The target was a bacterial DUF4242 domain-containing protein.

Target sequence: MKVFMADRNLPGITMDQLAGAQQAAIQKSQDSTEQGRPVKYLRSMYVPGDDRCMCLFEAESPDDVRRVNDEAGIPYERVVEAHDLAPRS

Starting nanobody, numbered sequentially along the chain: QLQLVETGGGLVKPGGSLRLSCVVSGFSVFDLGLAWVRQAPGKELEWVSSIYPIVGLTYYEDSVKGRFTISTDNAKNTLYLQMSSLKPEDTAVYYCARELGKPRDAEVDHWGQGTQVTVSS

Folding the sequences together gives this model.
């Protein structure tokens, strides 16, 4: 599977609202996987100075990620392929 | 079956107020991005406002900010648009819509039938 970033502008969002959005993304990713379209929520980076939230998902296509986010009711500007560059061990 | 049904349109004088309602069935209003979109006679569709209840955010087109308020009522599964300080240029058919992706420039996968708002002397 590939990694995708959902890039979002969430002006005025609180940490409690972000936690709720995160839980919705996790639940809809699990629902998608159970329906035969694998999606796994990985993590999010929230930048409060920019109202920007970048969410990483594993999926087979960006359309699966878009569907999960649409079903979760979370807005996004774009969904693009990304490479999650972790330090090597 | 996903359905969106608008009500509350009518004729109103400039400076007046109306509240539009959109009853949603087939899904929870809380779980979805929803929008009001309008079309004046002979003009293109124009996005008015969006709400994303999960993230608690609302978005407004510049010309309606401070005059219109978008909201939802989860118990009635209904989307509202409270319009005040209405102007003749607000005259249009108003649709509620399920919005995919981002506010303003989103794809819409479901539409209501529309409700006419006419603002004239």
């Amino acid at each position: 599977m590939k990694v995708f970033m959902a890039d979002r502008n969430l002006p005025g969002i609180t940490m409690d609202q972000l936690a709720g959005a995160q839980q919705a993304a996790i639940q809809k990713s699990q629902d998608s996987t159970e329906q035969g379209r694998p999606v796994k929520y990985l993590r999010s980076m929230y930048v409060p100075g920019d109202d920007r939230c970048m969410c990483l998902f594993e999926a087979e296509s960006p359309d699966d990620v878009r569907r999960v986010n649409d079903e979760a009711g979370i807005p996004y500007e774009r969904v693009v392929e990304a490479h999650d560059l972790a330090p090597r061990s | 079956q996903l359905q969106l049904v608008e009500t509350g349109g009518g004729l109103v004088k400039p400076g007046g107020s109306l509240r539009l309602s959109c009853v949603v069935s087939g899904f929870s209003v809380f779980d979805l991005g929803l929008a009001w979109v309008r079309q004046a006679p002979g003009k293109e569709l124009e996005w008015v406002s969006s709400i994303y209840p999960i993230v608690g955010l609302t978005y407004y087109e510049d010309s309606v900010k401070g005059r219109f308020t978008i909201s939802t009522d989860n118990a009635k599964n209904t989307l509202y648009l409270q319009m005040s300080s209405l102007k003749p240029e607000d005259t249009a058919v108003y649709y509620c819509a399920r919005e995919l992706g981002k506010p303003r420039d989103a794809e819409v996968d479901h539409w209501g039938q529309g409700t006419q708002v006419t603002v004239s002397s």

All structures, and every judgement of whether a substitution strengthened, weakened or maintained binding, were computed rather than measured.

In the first trial, adding Y52D/I54L/G56R to the starting nanobody, the initial template, was predicted to make binding much weaker. In the template's CDR2, Y52 lay against target loop residue P75, I54 rested on A21 and A24 of a target helix, and G56 grazed target Q17. The variant could not be placed reliably on the target. Exchanging an aromatic ring for a charge beside proline may have been costly, but the three substitutions were not separable here.

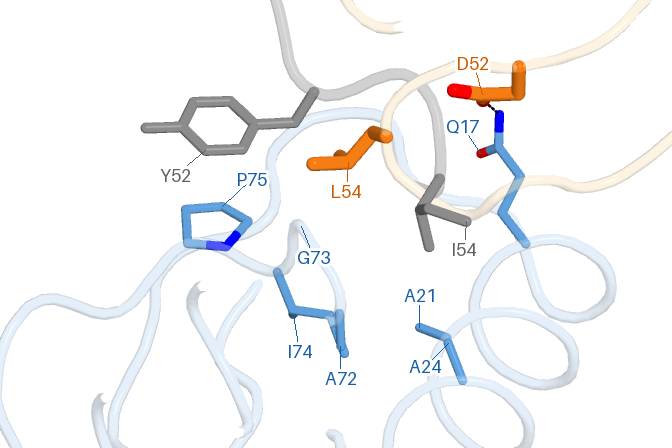
Y52D and I54L near target A21, A24 and P75, with old side chains in gray, new ones in orange and target residues in blue. In every panel, a dashed line is a polar contact in that particular model; a bond that most other predictions lack is treated as absent in the text.

For Y52F, the likely result was no change in binding. Phenylalanine met target P75 as tyrosine had, suggesting that the hydroxyl was dispensable. Binder Y59 lost its contact with target P11, and binder K102 its backbone hydrogen bond with target Y76, at no evident cost. The template was retained.

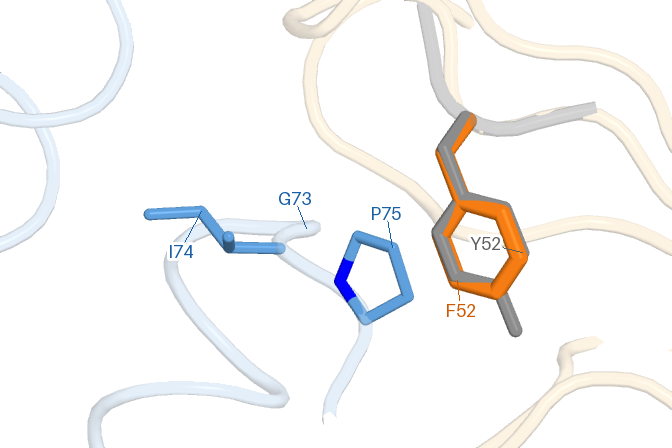
Y52F beside target G73, I74 and P75.

With R98N, predicted affinity held. The CDR3 arginine had only brushed the acidic target residues D70 and E71, and asparagine made no persistent contact. The arginine's charge apparently contributed little from this position, and the substitution was not kept.

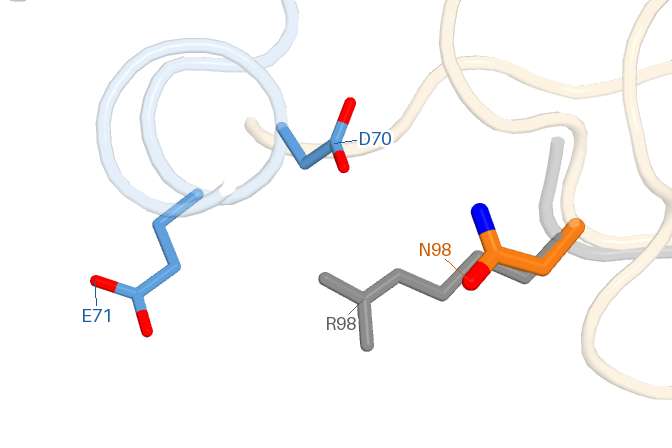
R98N near target D70 and E71.

Adding G56S to the template was expected to make binding no different. Serine turned a marginal contact with target Q17 into closer packing, and binder K102 gained a salt bridge to target E77, while binder G101 lost its backbone hydrogen bond with target Y76. These changes may have offset one another, and glycine was retained.

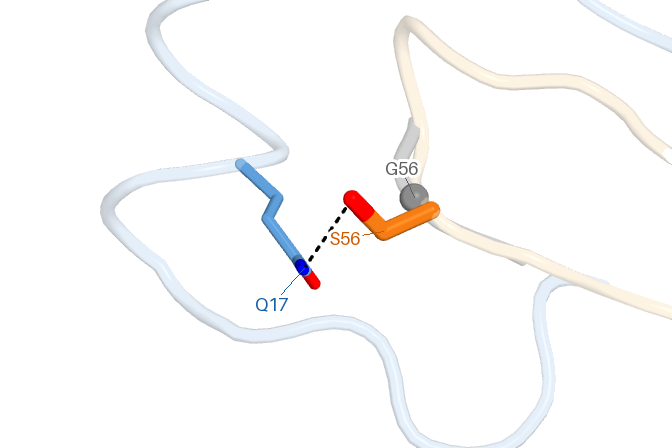
G56S beside target Q17.

For R98S, the prediction was essentially unchanged binding. Like asparagine, serine gave up the slight contact with target D70 and E71. Binder Y59 gained a contact with target P75, and binder K102 lost its backbone hydrogen bond with target Y76. Position 98 thus appeared tolerant of small polar residues, and the template stayed as it was.

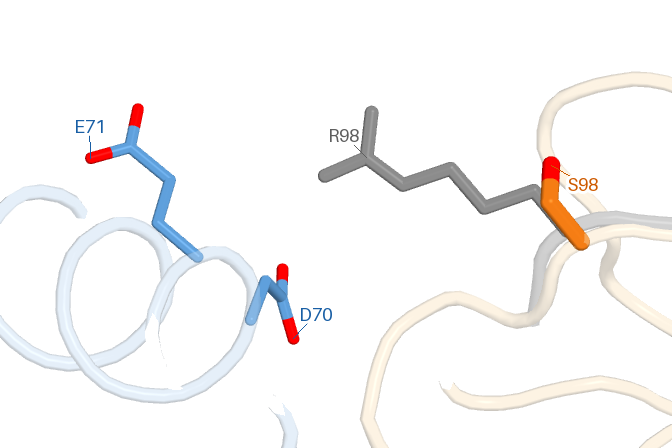
R98S near target D70 and E71.

As a result of V55N/K102N/E107N, predicted affinity decreased. Binder V55 had packed against target I13 and P75, binder K102 had contacted target E77 and bonded through its backbone to Y76, and binder E107 had made no lasting contact. No dependable model of the complex emerged. Losing either the nonpolar valine or the lysine beside a glutamate could have contributed, and the set was discarded.

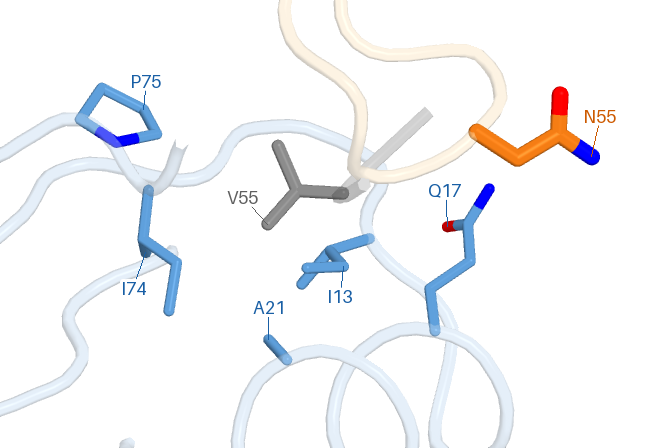
V55N overlaid on the template's pose, with target I13, A21, I74 and P75.

Introducing L57F was predicted to weaken binding. The CDR2 leucine had fitted against L10, P11 and I13, a nonpolar stretch of target loop. Although phenylalanine is also hydrophobic, the variant had no well-defined binding position, suggesting that a larger, flat side chain suited this surface poorly.

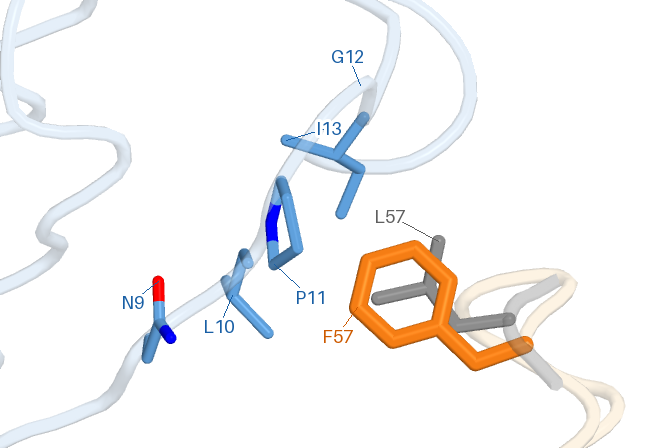
L57F beside target L10, P11 and I13.

For L57Y, the likely outcome was much worse binding. The leucine contacts with target L10, P11 and I13 again gave way to an uncertain placement. Both aromatic rings may have been too bulky, with tyrosine paying an additional penalty for bringing a hydroxyl to a nonpolar patch. The template kept L57.

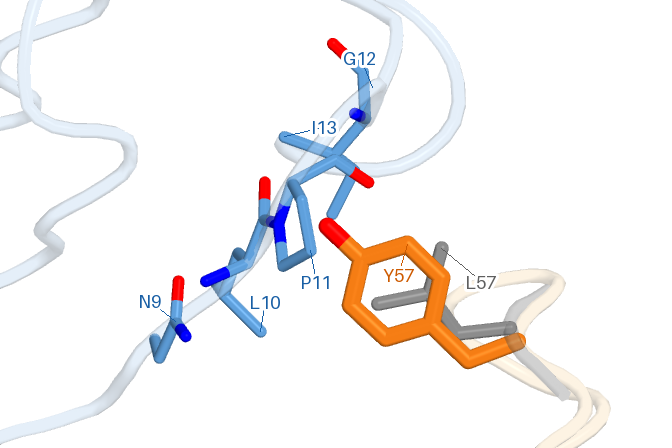
L57Y alongside target residues N9 to I13.

Following Y52G, computed affinity fell sharply. Glycine removed the ring that had covered target P75, and the complex could not be modelled with confidence. Aromatic rings often stack favorably on proline, and loss of such packing was a plausible cause, perhaps compounded by a more flexible CDR2.

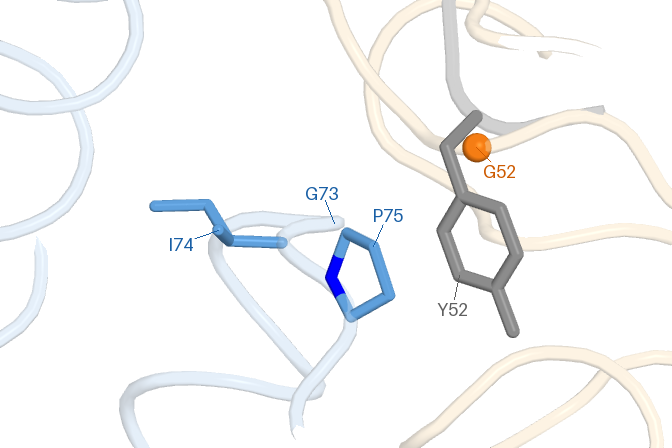
Y52G overlaid on the template's pose, with target G73, I74 and P75.

Adding Y52I to the same template was expected to make binding far weaker. With isoleucine replacing the ring at target P75, no reliable pose was obtained. Of the replacements tried, only phenylalanine was tolerated, implying that position 52 needed a flat aromatic face and that hydrophobicity alone was insufficient. Y52 was retained.

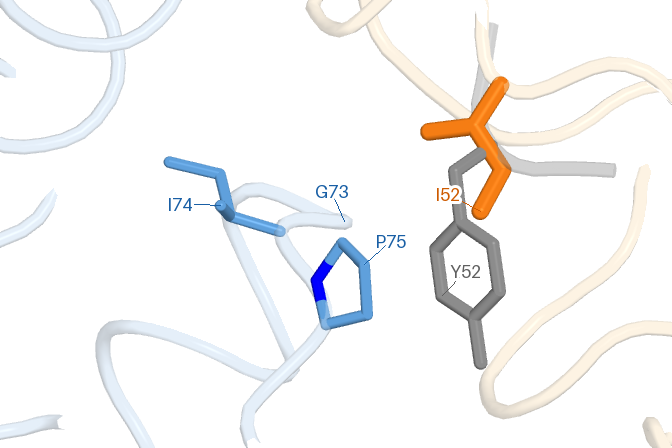
Y52I beside target G73, I74 and P75.

For L32G, the prediction was better binding. This CDR1 position only skimmed target G73, whether leucine or glycine. Elsewhere, the backbone of binder V55 gained a hydrogen bond to target Q17, and binder K102 formed a salt bridge with target E77. The benefit was therefore probably indirect, perhaps through a small adjustment of the binding loops. This variant became the template.

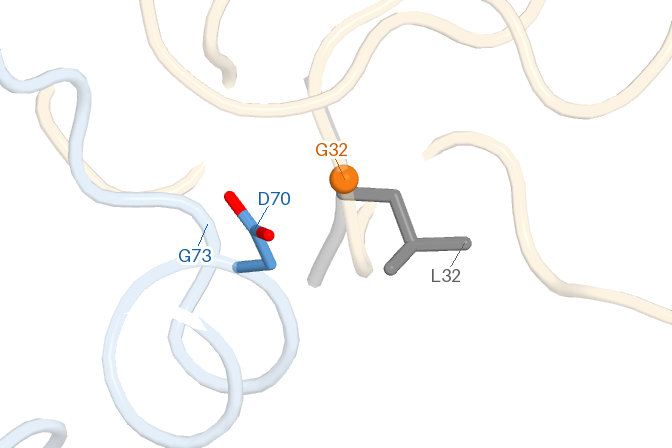
L32G near target D70 and G73.

As a result of V55N alone, predicted affinity dropped steeply. In the new template, valine had contacted target I13 and I74 while its backbone bonded to Q17; the variant could not be positioned with confidence. Asparagine is similar in size but polar, so the loss pointed to a need for a nonpolar side chain between the two target isoleucines. Valine was kept.

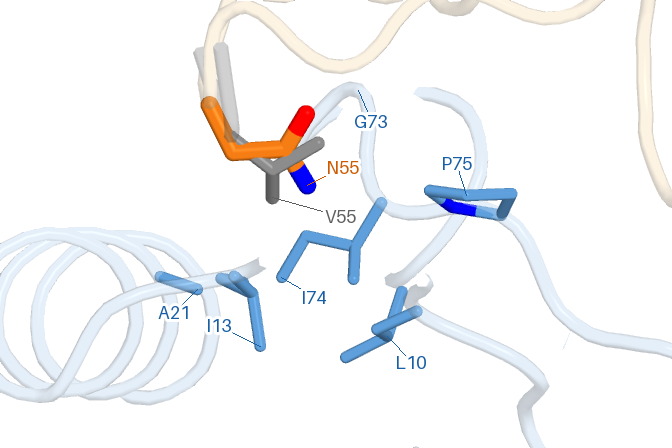
V55N overlaid on the template's pose, with target I13, I74 and P75.

Introducing G101L was predicted to weaken binding greatly. The CDR3 glycine had hydrogen-bonded through its backbone to target D70, and the leucine variant yielded no trustworthy complex. Such a close backbone approach may have left no room for a large side chain.

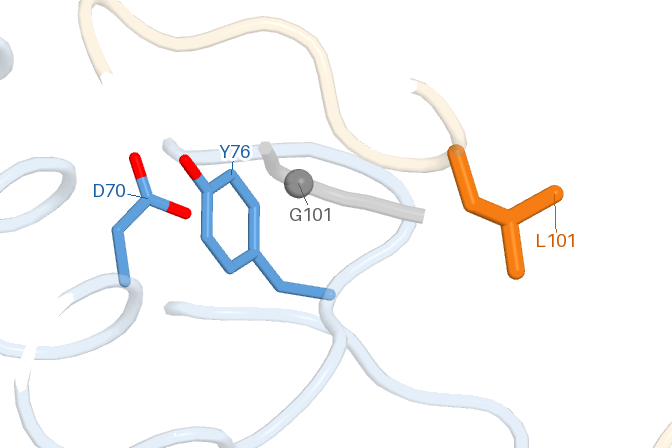
G101L overlaid on the template's pose, with target D70 and Y76.

For G101V, the likely result was far worse binding than the template's. The glycine that bonded to target D70 was again removed, and placement was again uncertain. Since the smaller valine also fared badly, the position probably depended on glycine's minimal size or its wider range of backbone conformations. G101 was retained.

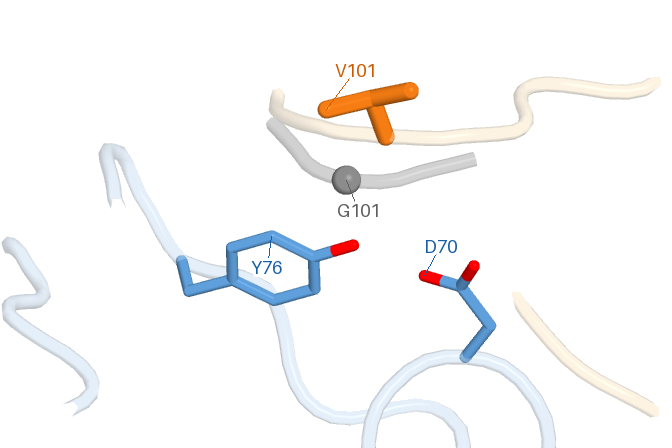
G101V beside target D70 and Y76.

With E99K, predicted affinity increased substantially. The CDR3 glutamate had made no stable target contact, and lysine only just reached target D70. Reversing the charge near this acidic region may have turned repulsion into attraction, which does not require close packing. Binder Y52 also gained contacts with target G73 and I74. Binder V55 shifted from target I74 to P75 and lost its hydrogen bond to Q17, while binder L57 lost contact with target I13. E99K joined L32G in the template.

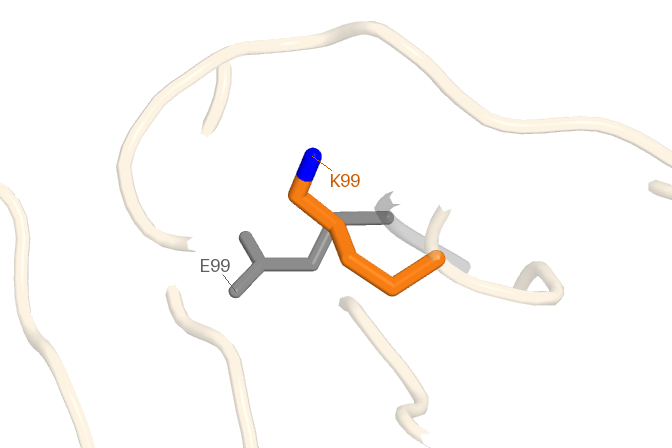
E99K, with no target residue close enough to be drawn.

Adding R104F was expected to make binding weaker. Neither arginine nor phenylalanine at this CDR3 position touched the target consistently, so the contacts did not explain the result. Loss of a positive charge or an altered loop conformation remained possibilities, and the substitution was dropped.

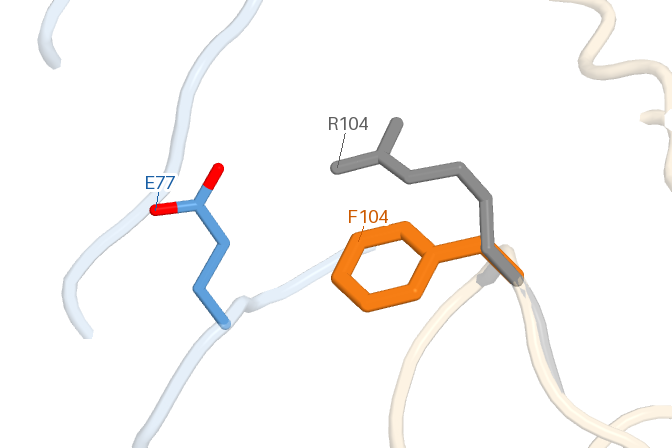
R104F shown with target E77.

For G32L/D105T/A106L, the computed outcome was better binding. The restored leucine at position 32 grazed target G73, whereas glycine had grazed both D70 and G73. Binder positions 105 and 106 made no persistent target contact before or after, and binder P103 lost its packing against target P75, leaving the gain unexplained by contacts. Removal of a negative charge or reshaping of CDR3 may have helped, but no single substitution could be credited. All three were carried forward.

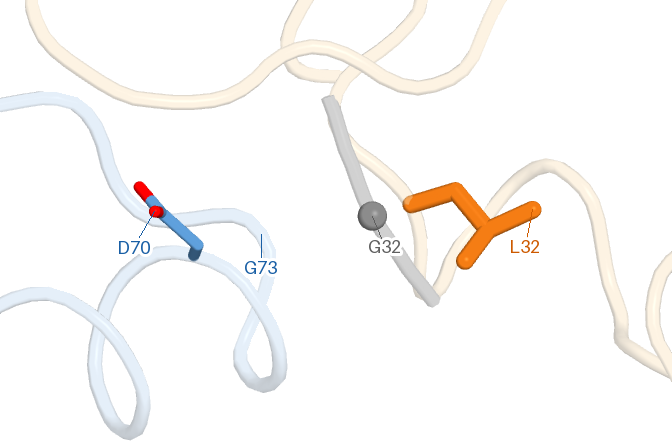
G32L near target D70 and G73.

This variant was the best overall. It differed from the starting nanobody by E99K/D105T/A106L, had a confidently modelled interface and was predicted to bind far better than the start.

Final sequence: QLQLVETGGGLVKPGGSLRLSCVVSGFSVFDLGLAWVRQAPGKELEWVSSIYPIVGLTYYEDSVKGRFTISTDNAKNTLYLQMSSLKPEDTAVYYCARKLGKPRTLEVDHWGQGTQVTVSS

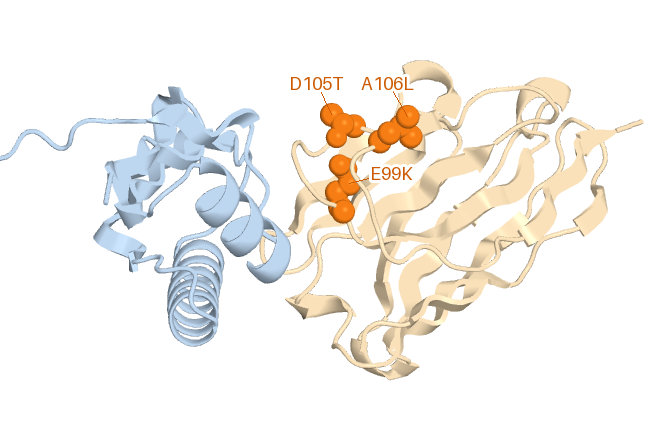
The whole final complex, with the target in pale blue, the binder in pale orange and the side chains changed by E99K/D105T/A106L as orange spheres.

Taken together, the predictions favored a binder whose CDR2 matched the target's nonpolar surface in both shape and chemistry. This meant an aromatic ring at position 52 against target G73, I74 and P75, a nonpolar residue such as valine at 55 against target I13 and P75, and leucine at 57 against target L10 and P11. Binder I54 covered target G20 and A21, although it was never varied alone. In CDR3, glycine was favored at 101, where the backbone bonded to target D70 and Y76. It was flanked by L100 on target D70 and K102 on target E77, whose individual requirements were not isolated. Lysine was strongly preferred to glutamate at binder position 99, near the acidic target D70.

Binder position 56 tolerated serine and position 98 small polar residues, while the preference at 32 remained unsettled. The changes to avoid, according to the predictions, were loss of the ring at 52, a polar amide at 55, aromatic bulk at 57, larger residues in place of G101 and phenylalanine in place of R104.